Engineer: The target is a DUF3173 domain-containing protein from Bacillota, possibly just one domain of it.

Target sequence: MLIVTKEDLMNLGYGKYQAEDIIRKAKAVMVSKGYAYYLNKRLGRVPVGAVESVLGIELESIAKEVETVG

Starting antibody Fv: VH: QVQLQQSGPRLVRPSQTLSLTCAISGDSITNLSSAWSWIRQSPSRGLEWLGRTPYRGSWINYYAVSVKSRITVNPDTSRNQFTLQLNSVTPEDTALYYCARSYWSLRTGELREYWGQGTLVTVSS VL: QSALTQPASVSGSPGQSITISCTGTSSDVGKLVLVSWYQQHPDKAPKVLLYDVSKRPSGVSSRFSGSKSGNTASLTISGLQAEDQADYHCSSATDDDLWVFGGGTKLTVL

The predicted pose of the binder on its target:
Amino acid sequence: MLIVTKEDLMNLGYGKYQAEDIIRKAKAVMVSKGYAYYLNKRLGRVPVGAVESVLGIELESIAKEVETVG
Amino acid sequence: QVQLQQSGPRLVRPSQTLSLTCAISGDSITNLSSAWSWIRQSPSRGLEWLGRTPYRGSWINYYAVSVKSRITVNPDTSRNQFTLQLNSVTPEDTALYYCARSYWSLRTGELREYWGQGTLVTVSS
Amino acid sequence: QSALTQPASVSGSPGQSITISCTGTSSDVGKLVLVSWYQQHPDKAPKVLLYDVSKRPSGVSSRFSGSKSGNTASLTISGLQAEDQADYHCSSATDDDLWVFGGGTKLTVL
Repeated sequence: MLIVTKEDLMNLGYGKYQAEDIIRKAKAVMVSKGYAYYLNKRLGRVPVGAVESVLGIELESIAKEVETVG
Repeated sequence: QVQLQQSGPRLVRPSQTLSLTCAISGDSITNLSSAWSWIRQSPSRGLEWLGRTPYRGSWINYYAVSVKSRITVNPDTSRNQFTLQLNSVTPEDTALYYCARSYWSLRTGELREYWGQGTLVTVSS
Repeated sequence: QSALTQPASVSGSPGQSITISCTGTSSDVGKLVLVSWYQQHPDKAPKVLLYDVSKRPSGVSSRFSGSKSGNTASLTISGLQAEDQADYHCSSATDDDLWVFGGGTKLTVL
């Protein structure tokens, strides 16, 4: 399972505050699915699926580096 | 390979609008792993970040406070390009302007970043 | 206000190691989140050397390394070569969803 941090989101181009907000919301998604582990306020690692649910997009399955052919 | 080709006027008069275009080849401006930036450079202020506009299902715009009231970045998906507009320019906006692409792989944790060739814009009467 | 401070210039001889510092001087930059380093040769666009403090993109020599301690990030260039003569810039994210650059450092190789 791919794990996402706020640093990953910032490298994707999100600002720091927005990246932290996305992580917080992704933790709430996991709690709603019954995973109480994500109630931990210090936890900064979330499954990519929870992030995709918050954003409404697919992050890893479609993204290919077009410049890597060479 | 990804290439960023910049175009636009090199001389702009004070109070007018500076308009620059960044055309991208080798990537889509709607790539969910890419983010697009405008930066300028002058001898007196060095590098200044102006804006960042990733597409993440919709366009997100981050603009530097110093230019936020005057800047717009317009994506054109059909031409695969961005246009920077900076209104009400003064001689202090004289600078070398760059567009840049960053790509982040969530799977590998690798960042790649490429800048256009730069466009020197002079603002004077 | 929010600024990253770099020395204006540093110099070294071929084969030596040098370090360039980047210090966050305000509360919104002093945490140095996601520090990047760029190399810029004359009349060329900047090229990323390091991101996320110490990570190297593919194709960047291992002679370039990075670290952070407190409010200061450091770029170290080992085995200095004539080709390393360039301007070096650091950058960091701010707390307000923005980004800033340092003032830049001119490296001279003697």

Where is the site?

Analyst: It covers helices near the target's N-terminus, the G13 to G15 loop between them, and an acidic C-terminal stretch. Effects on binding are judged by computation, so structures and outcomes alike are predicted, not measured. HC and LC mark the antibody's heavy and light chains, each numbered sequentially.

Engineer: For the first round, is HC L32F something I'd regret ordering?

Analyst: Probably; predicted binding gets far worse. This CDR-H1 leucine rests against target I62. A rigid ring may not fit there, but the variant has no reliable pose to confirm that.

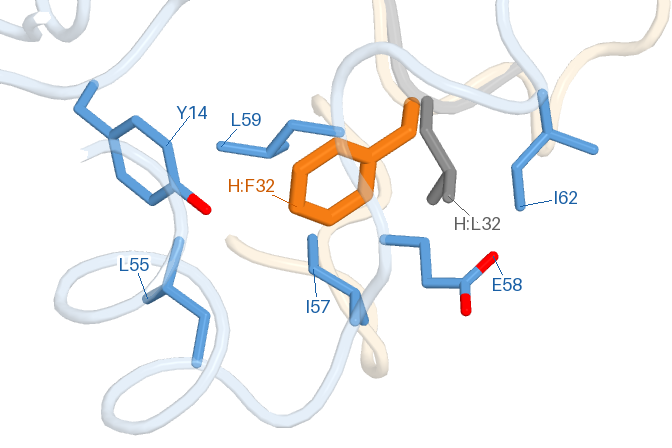
HC L32F overlaid on the earlier pose near target I62, with the old side chain gray, the new one orange and target residues blue. Dashes in these pictures mark polar contacts in a single prediction; the discussion ignores those that don't recur across predictions.

Engineer: Does LC D97W improve binding?

Analyst: No, it makes modelled binding far worse. The CDR-L3 aspartate lies against target G15 and Y17 and hydrogen-bonds to the backbone of K16, Y17 and Q18. Tryptophan cannot accept those bonds, though its placement is uncertain.

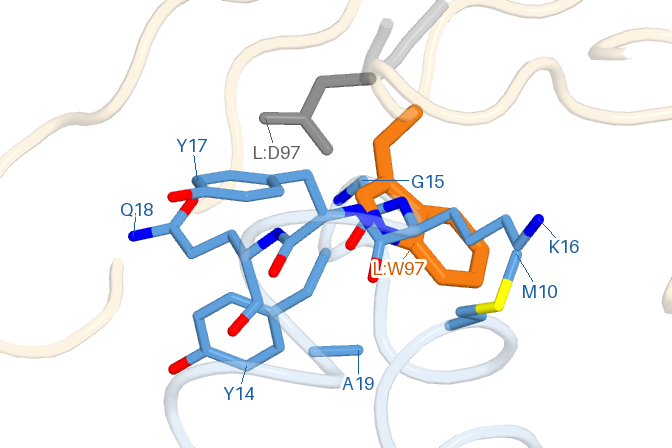
LC D97W overlaid on the earlier pose beside target G15 to Q18.

Engineer: For HC R52Y, which way does binding move?

Analyst: Sharply downward, in the prediction. The CDR-H2 arginine touches target G13. No dependable pose emerges for tyrosine, whose ring may fit poorly against that loop.

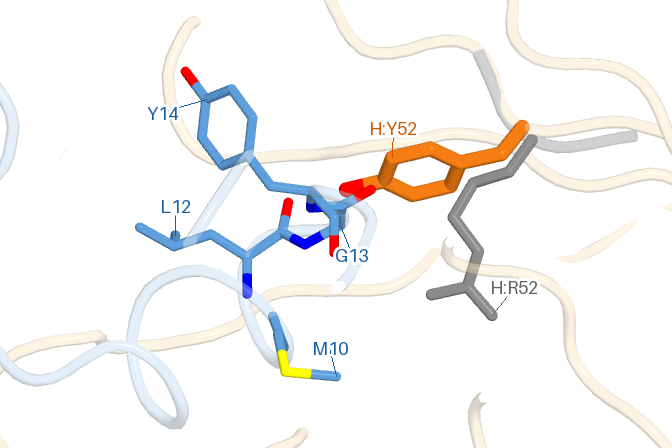
HC R52Y overlaid on the earlier pose near target G13 and Y14.

Engineer: Will the target be bound less tightly after LC D95T?

Analyst: No, about equally tightly, as modelled. This CDR-L3 position gives up a salt bridge to target K16, and threonine only grazes K16 and Y17. The bridge appears dispensable.

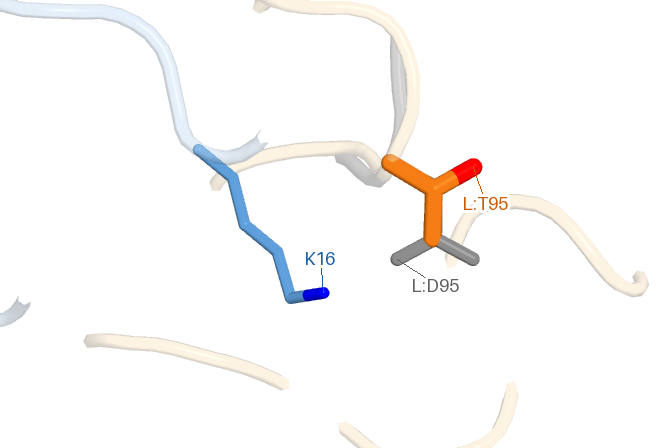
LC D95T beside target K16.

Engineer: Would I regret ordering HC L32R?

Analyst: Not really; predicted binding is essentially unchanged. Contact with target I62 gives way to a hydrogen bond with the E58 backbone. Flexibility may let arginine fit where phenylalanine fares badly.

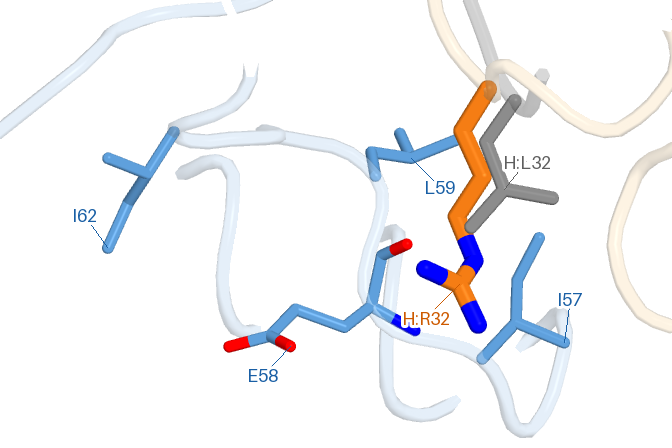
HC L32R near target E58 and I62.

Engineer: Does HC L106S improve binding?

Analyst: No, computed binding gets worse. The CDR-H3 leucine nestles against target D8, L12 and L59, whereas serine touches M1. HC R56 also loses its packing against target L12, while HC G26 gains a backbone hydrogen bond to target T68. Lost hydrophobic burial probably dominates.

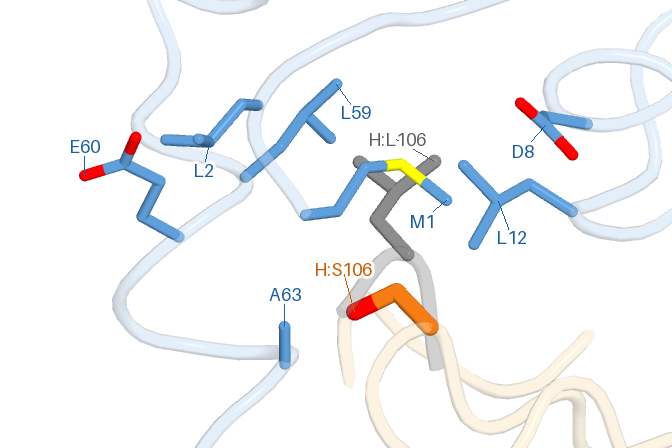
HC L106S with target M1, D8, L12 and L59.

Engineer: In which direction does HC Y103W shift binding?

Analyst: Neither, by the prediction. The CDR-H3 ring trades contact with target E65 for contact with E67, apparently an even exchange.

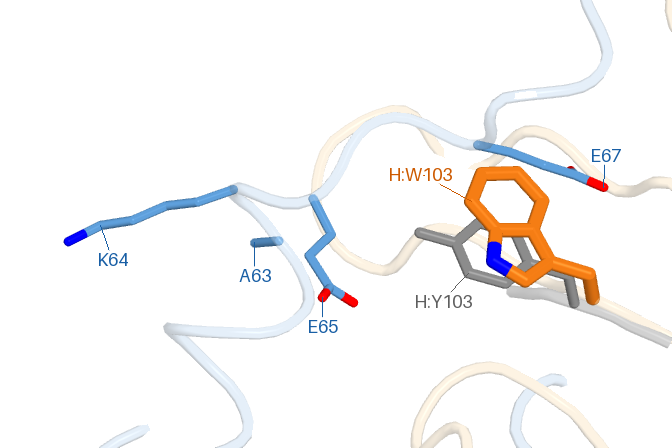
HC Y103W near target E65 and E67.

Engineer: Will the target be held less tightly after LC D97I?

Analyst: Yes, far less tightly, as modelled. Isoleucine's side chain cannot reproduce aspartate's hydrogen bonds to the target backbone. That is a plausible cause, although no trustworthy pose is available.

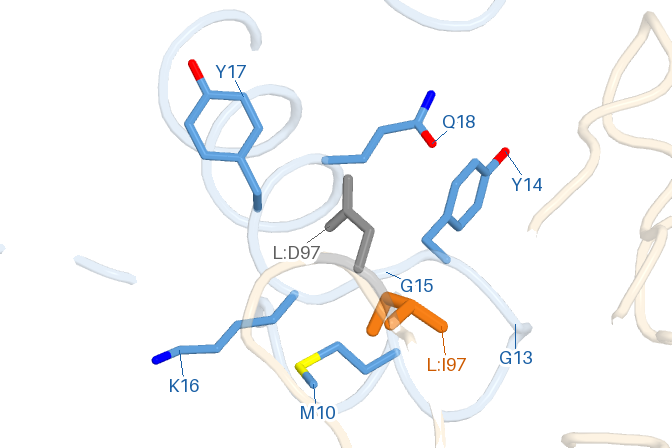
LC D97I overlaid on the earlier pose near target K16, Y17 and Q18.

Engineer: Is LC D97Y an order I'd regret?

Analyst: Probably; expected binding drops steeply, again without a settled pose. Tyrosine's hydroxyl, on a bulky ring, seems no replacement for a compact carboxylate facing the backbone of target K16 to Q18.

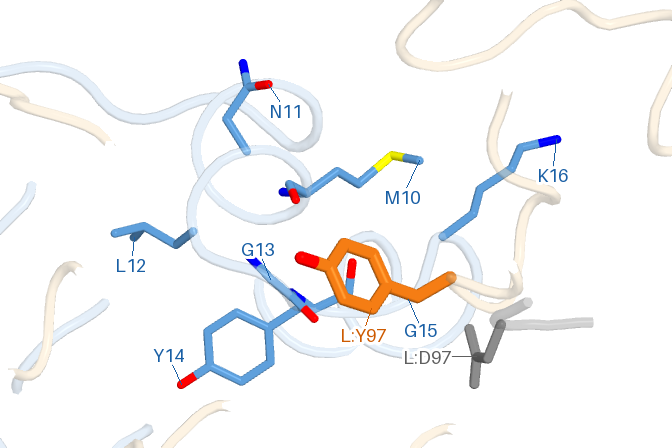
LC D97Y overlaid on the earlier pose near target Y14, G15 and K16.

Engineer: Does HC G109K improve binding?

Analyst: Yes, the predicted gain is large. Glycine at this CDR-H3 position has no steady target contact. Lysine lies along target D8, forms a salt bridge with it and hydrogen-bonds to the I3 backbone. LC W99 also gains contact with target G13. A long, positive side chain seems well suited to reaching that acid, and this variant replaces the start as the current lead.

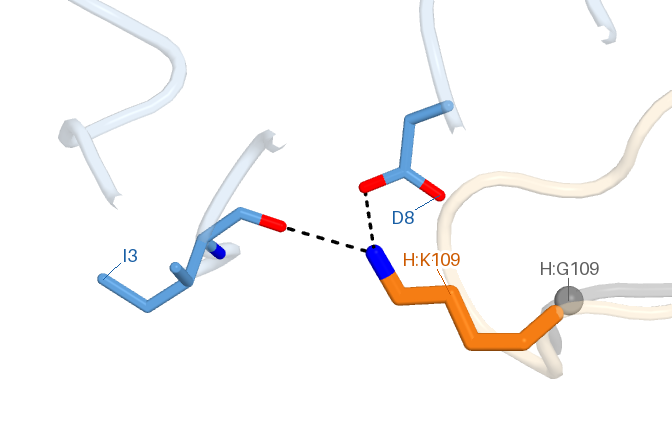
HC G109K with target I3 and D8.

Engineer: On that background, which way does HC R107M move binding?

Analyst: There is no real predicted change. In CDR-H3, arginine only brushes target L2 and K64, and methionine only brushes L2 and A63. HC R112 picks up a salt bridge to target E67 without evident benefit, so the current lead stays.

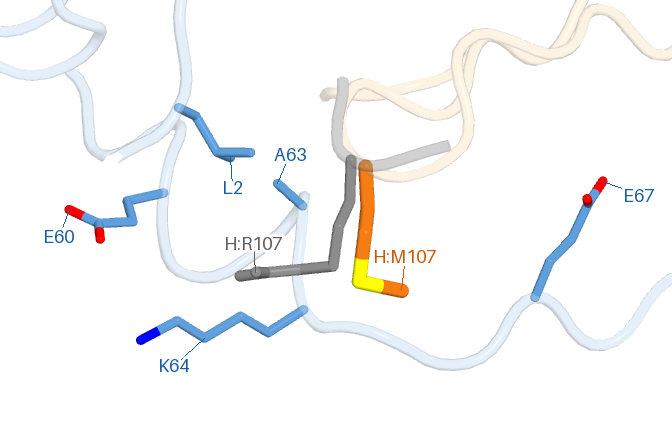
HC R107M near target L2, A63 and K64.

Engineer: Will the target be bound less tightly after HC L106N?

Analyst: Yes, much less tightly, in the prediction. Asparagine hydrogen-bonds to target E60 but abandons leucine's packing against D8, L12 and L59. HC W104 loses a hydrogen bond to target D8, and LC W99 its contact with target G13. As with serine, a polar group seems ill suited to this largely hydrophobic patch.

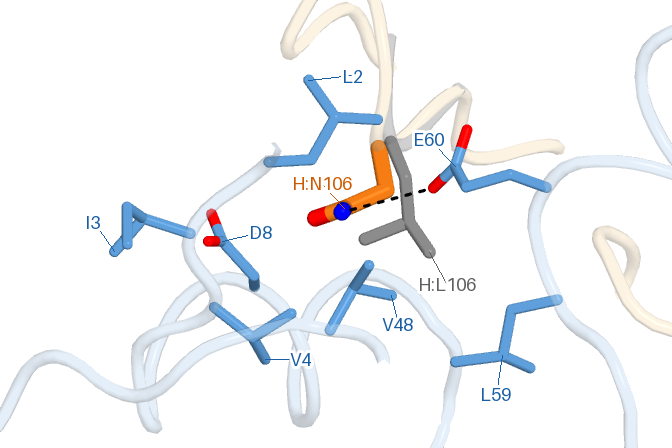
HC L106N with target D8, L59 and E60.

Engineer: Would I regret ordering HC W104Y?

Analyst: No, it improves predicted binding and joins the current lead. Both CDR-H3 residues hydrogen-bond to target D8 and lie against D8, N11 and L12, so the contacts don't explain the gain.

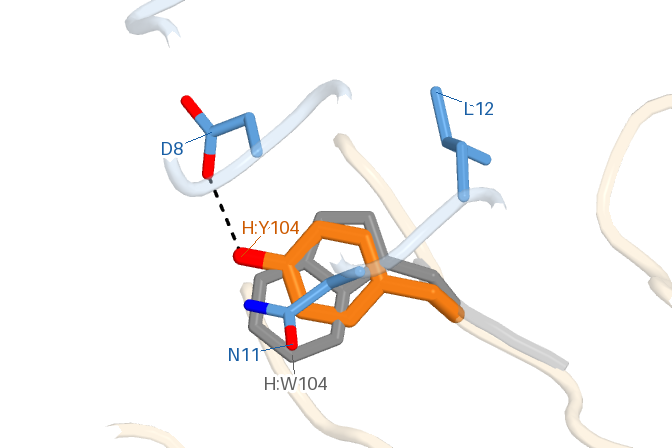
HC W104Y against target D8, N11 and L12.

Engineer: Does LC V33E improve binding?

Analyst: No, it is modelled as roughly neutral and isn't kept. The CDR-L1 valine touches target M10 and K16. Glutamate keeps the K16 contact and forms salt bridges with K6 and K16, but leaves M10 and approaches the negative E20. HC R56 also loses packing against target L12. These effects may cancel.

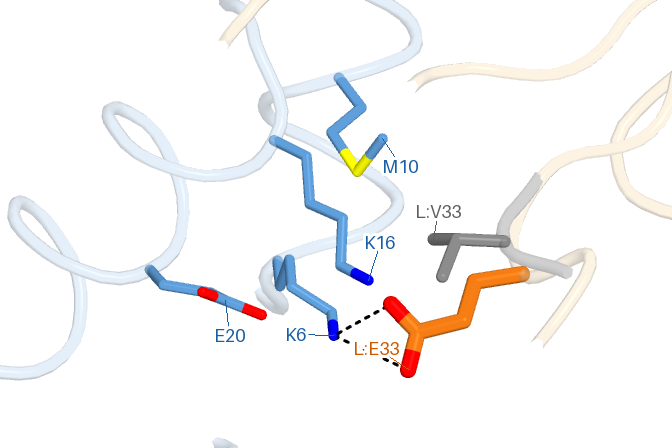
LC V33E among target K6, M10, K16 and E20.

Engineer: For HC P54F, what is the direction of any change?

Analyst: Upward: computed binding improves. The CDR-H2 proline hardly reaches target L12 and G13, while phenylalanine settles against G13 and Y14. HC R52 gains a hydrogen bond to the target G13 backbone, though HC R56 loses packing against target L12. Fuller coverage of the loop probably helps, and the substitution enters the current lead.

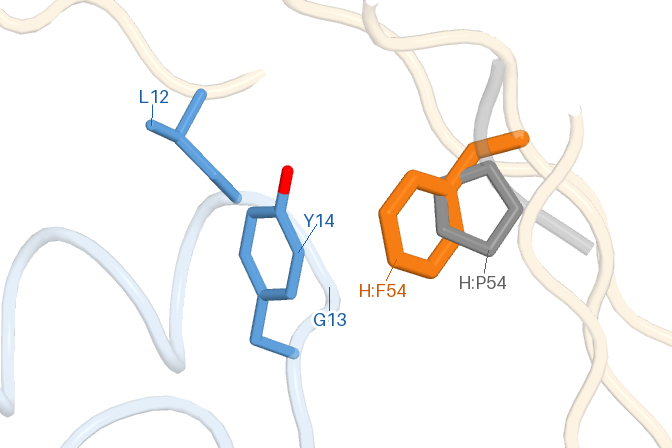
HC P54F beside target L12, G13 and Y14.

Engineer: Will HC Y103R loosen the hold on the target?

Analyst: No, the predicted hold is about the same. Packing against target E65 becomes a salt bridge with it, seemingly of similar worth. Tyrosine stays.

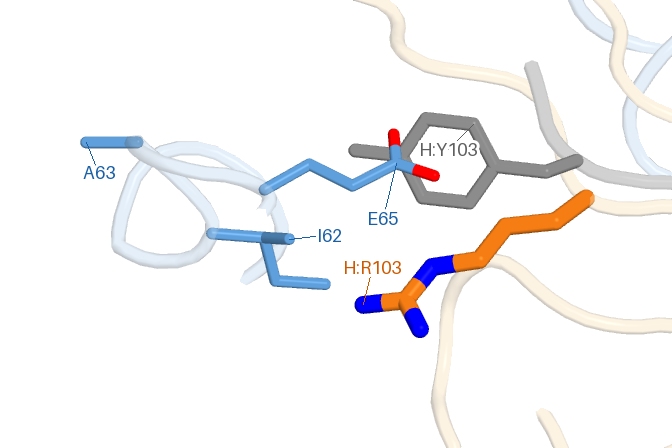
HC Y103R near target E65.

Engineer: Is LC D97E something I'd regret ordering?

Analyst: Not really; expected binding is about level, and aspartate stays. Glutamate still touches target G15 and Y17 but lacks the backbone hydrogen bonds. LC V33 and LC L34 also lose contact with target K16 and N11, respectively. Since tryptophan, isoleucine and tyrosine fare so much worse, negative charge may matter more than those particular bonds, perhaps because it suits the start of a helix.

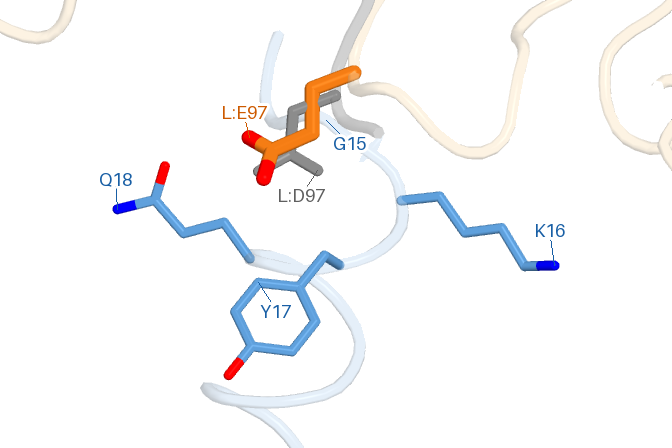
LC D97E beside target G15 to Q18.

Engineer: Which design ranks highest overall?

Analyst: The one carrying HC G109K, HC W104Y and HC P54F. It is predicted to bind far better than the start, with a confidently modelled interface.

Its sequence: VH: QVQLQQSGPRLVRPSQTLSLTCAISGDSITNLSSAWSWIRQSPSRGLEWLGRTFYRGSWINYYAVSVKSRITVNPDTSRNQFTLQLNSVTPEDTALYYCARSYYSLRTKELREYWGQGTLVTVSS VL: QSALTQPASVSGSPGQSITISCTGTSSDVGKLVLVSWYQQHPDKAPKVLLYDVSKRPSGVSSRFSGSKSGNTASLTISGLQAEDQADYHCSSATDDDLWVFGGGTKLTVL

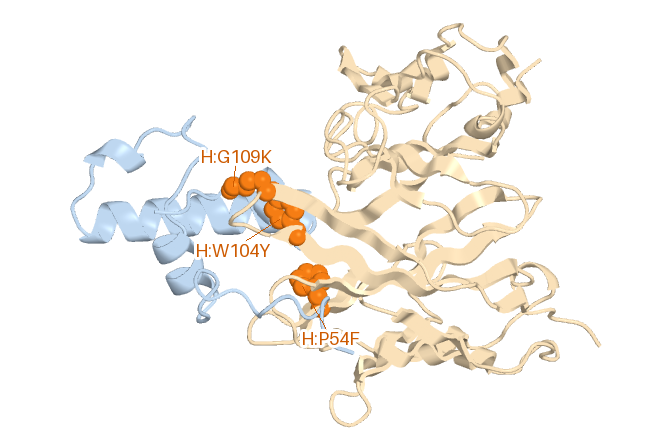
The whole final complex, with the target pale blue, the binder pale orange and side chains differing from the start as orange spheres.

Engineer: So what does this target want from a binder?

Analyst: The predictions favor a CDR-H3 that surrounds target D8: lysine at HC 109 for the salt bridge, tyrosine at HC 104 along the helix, and hydrophobic leucine at HC 106 against target V4, L12 and L59. Around target G13 to Q18, they favor phenylalanine at HC 54, arginine at HC 52 and an acidic residue at LC 97.

They disfavor small polar residues at HC 106, hydrophobic or aromatic ones at LC 97, phenylalanine at HC 32 and tyrosine at HC 52. A salt bridge alone guarantees little, since adding them at LC 33 or HC 103, or removing one at LC 95, leaves predicted binding about the same.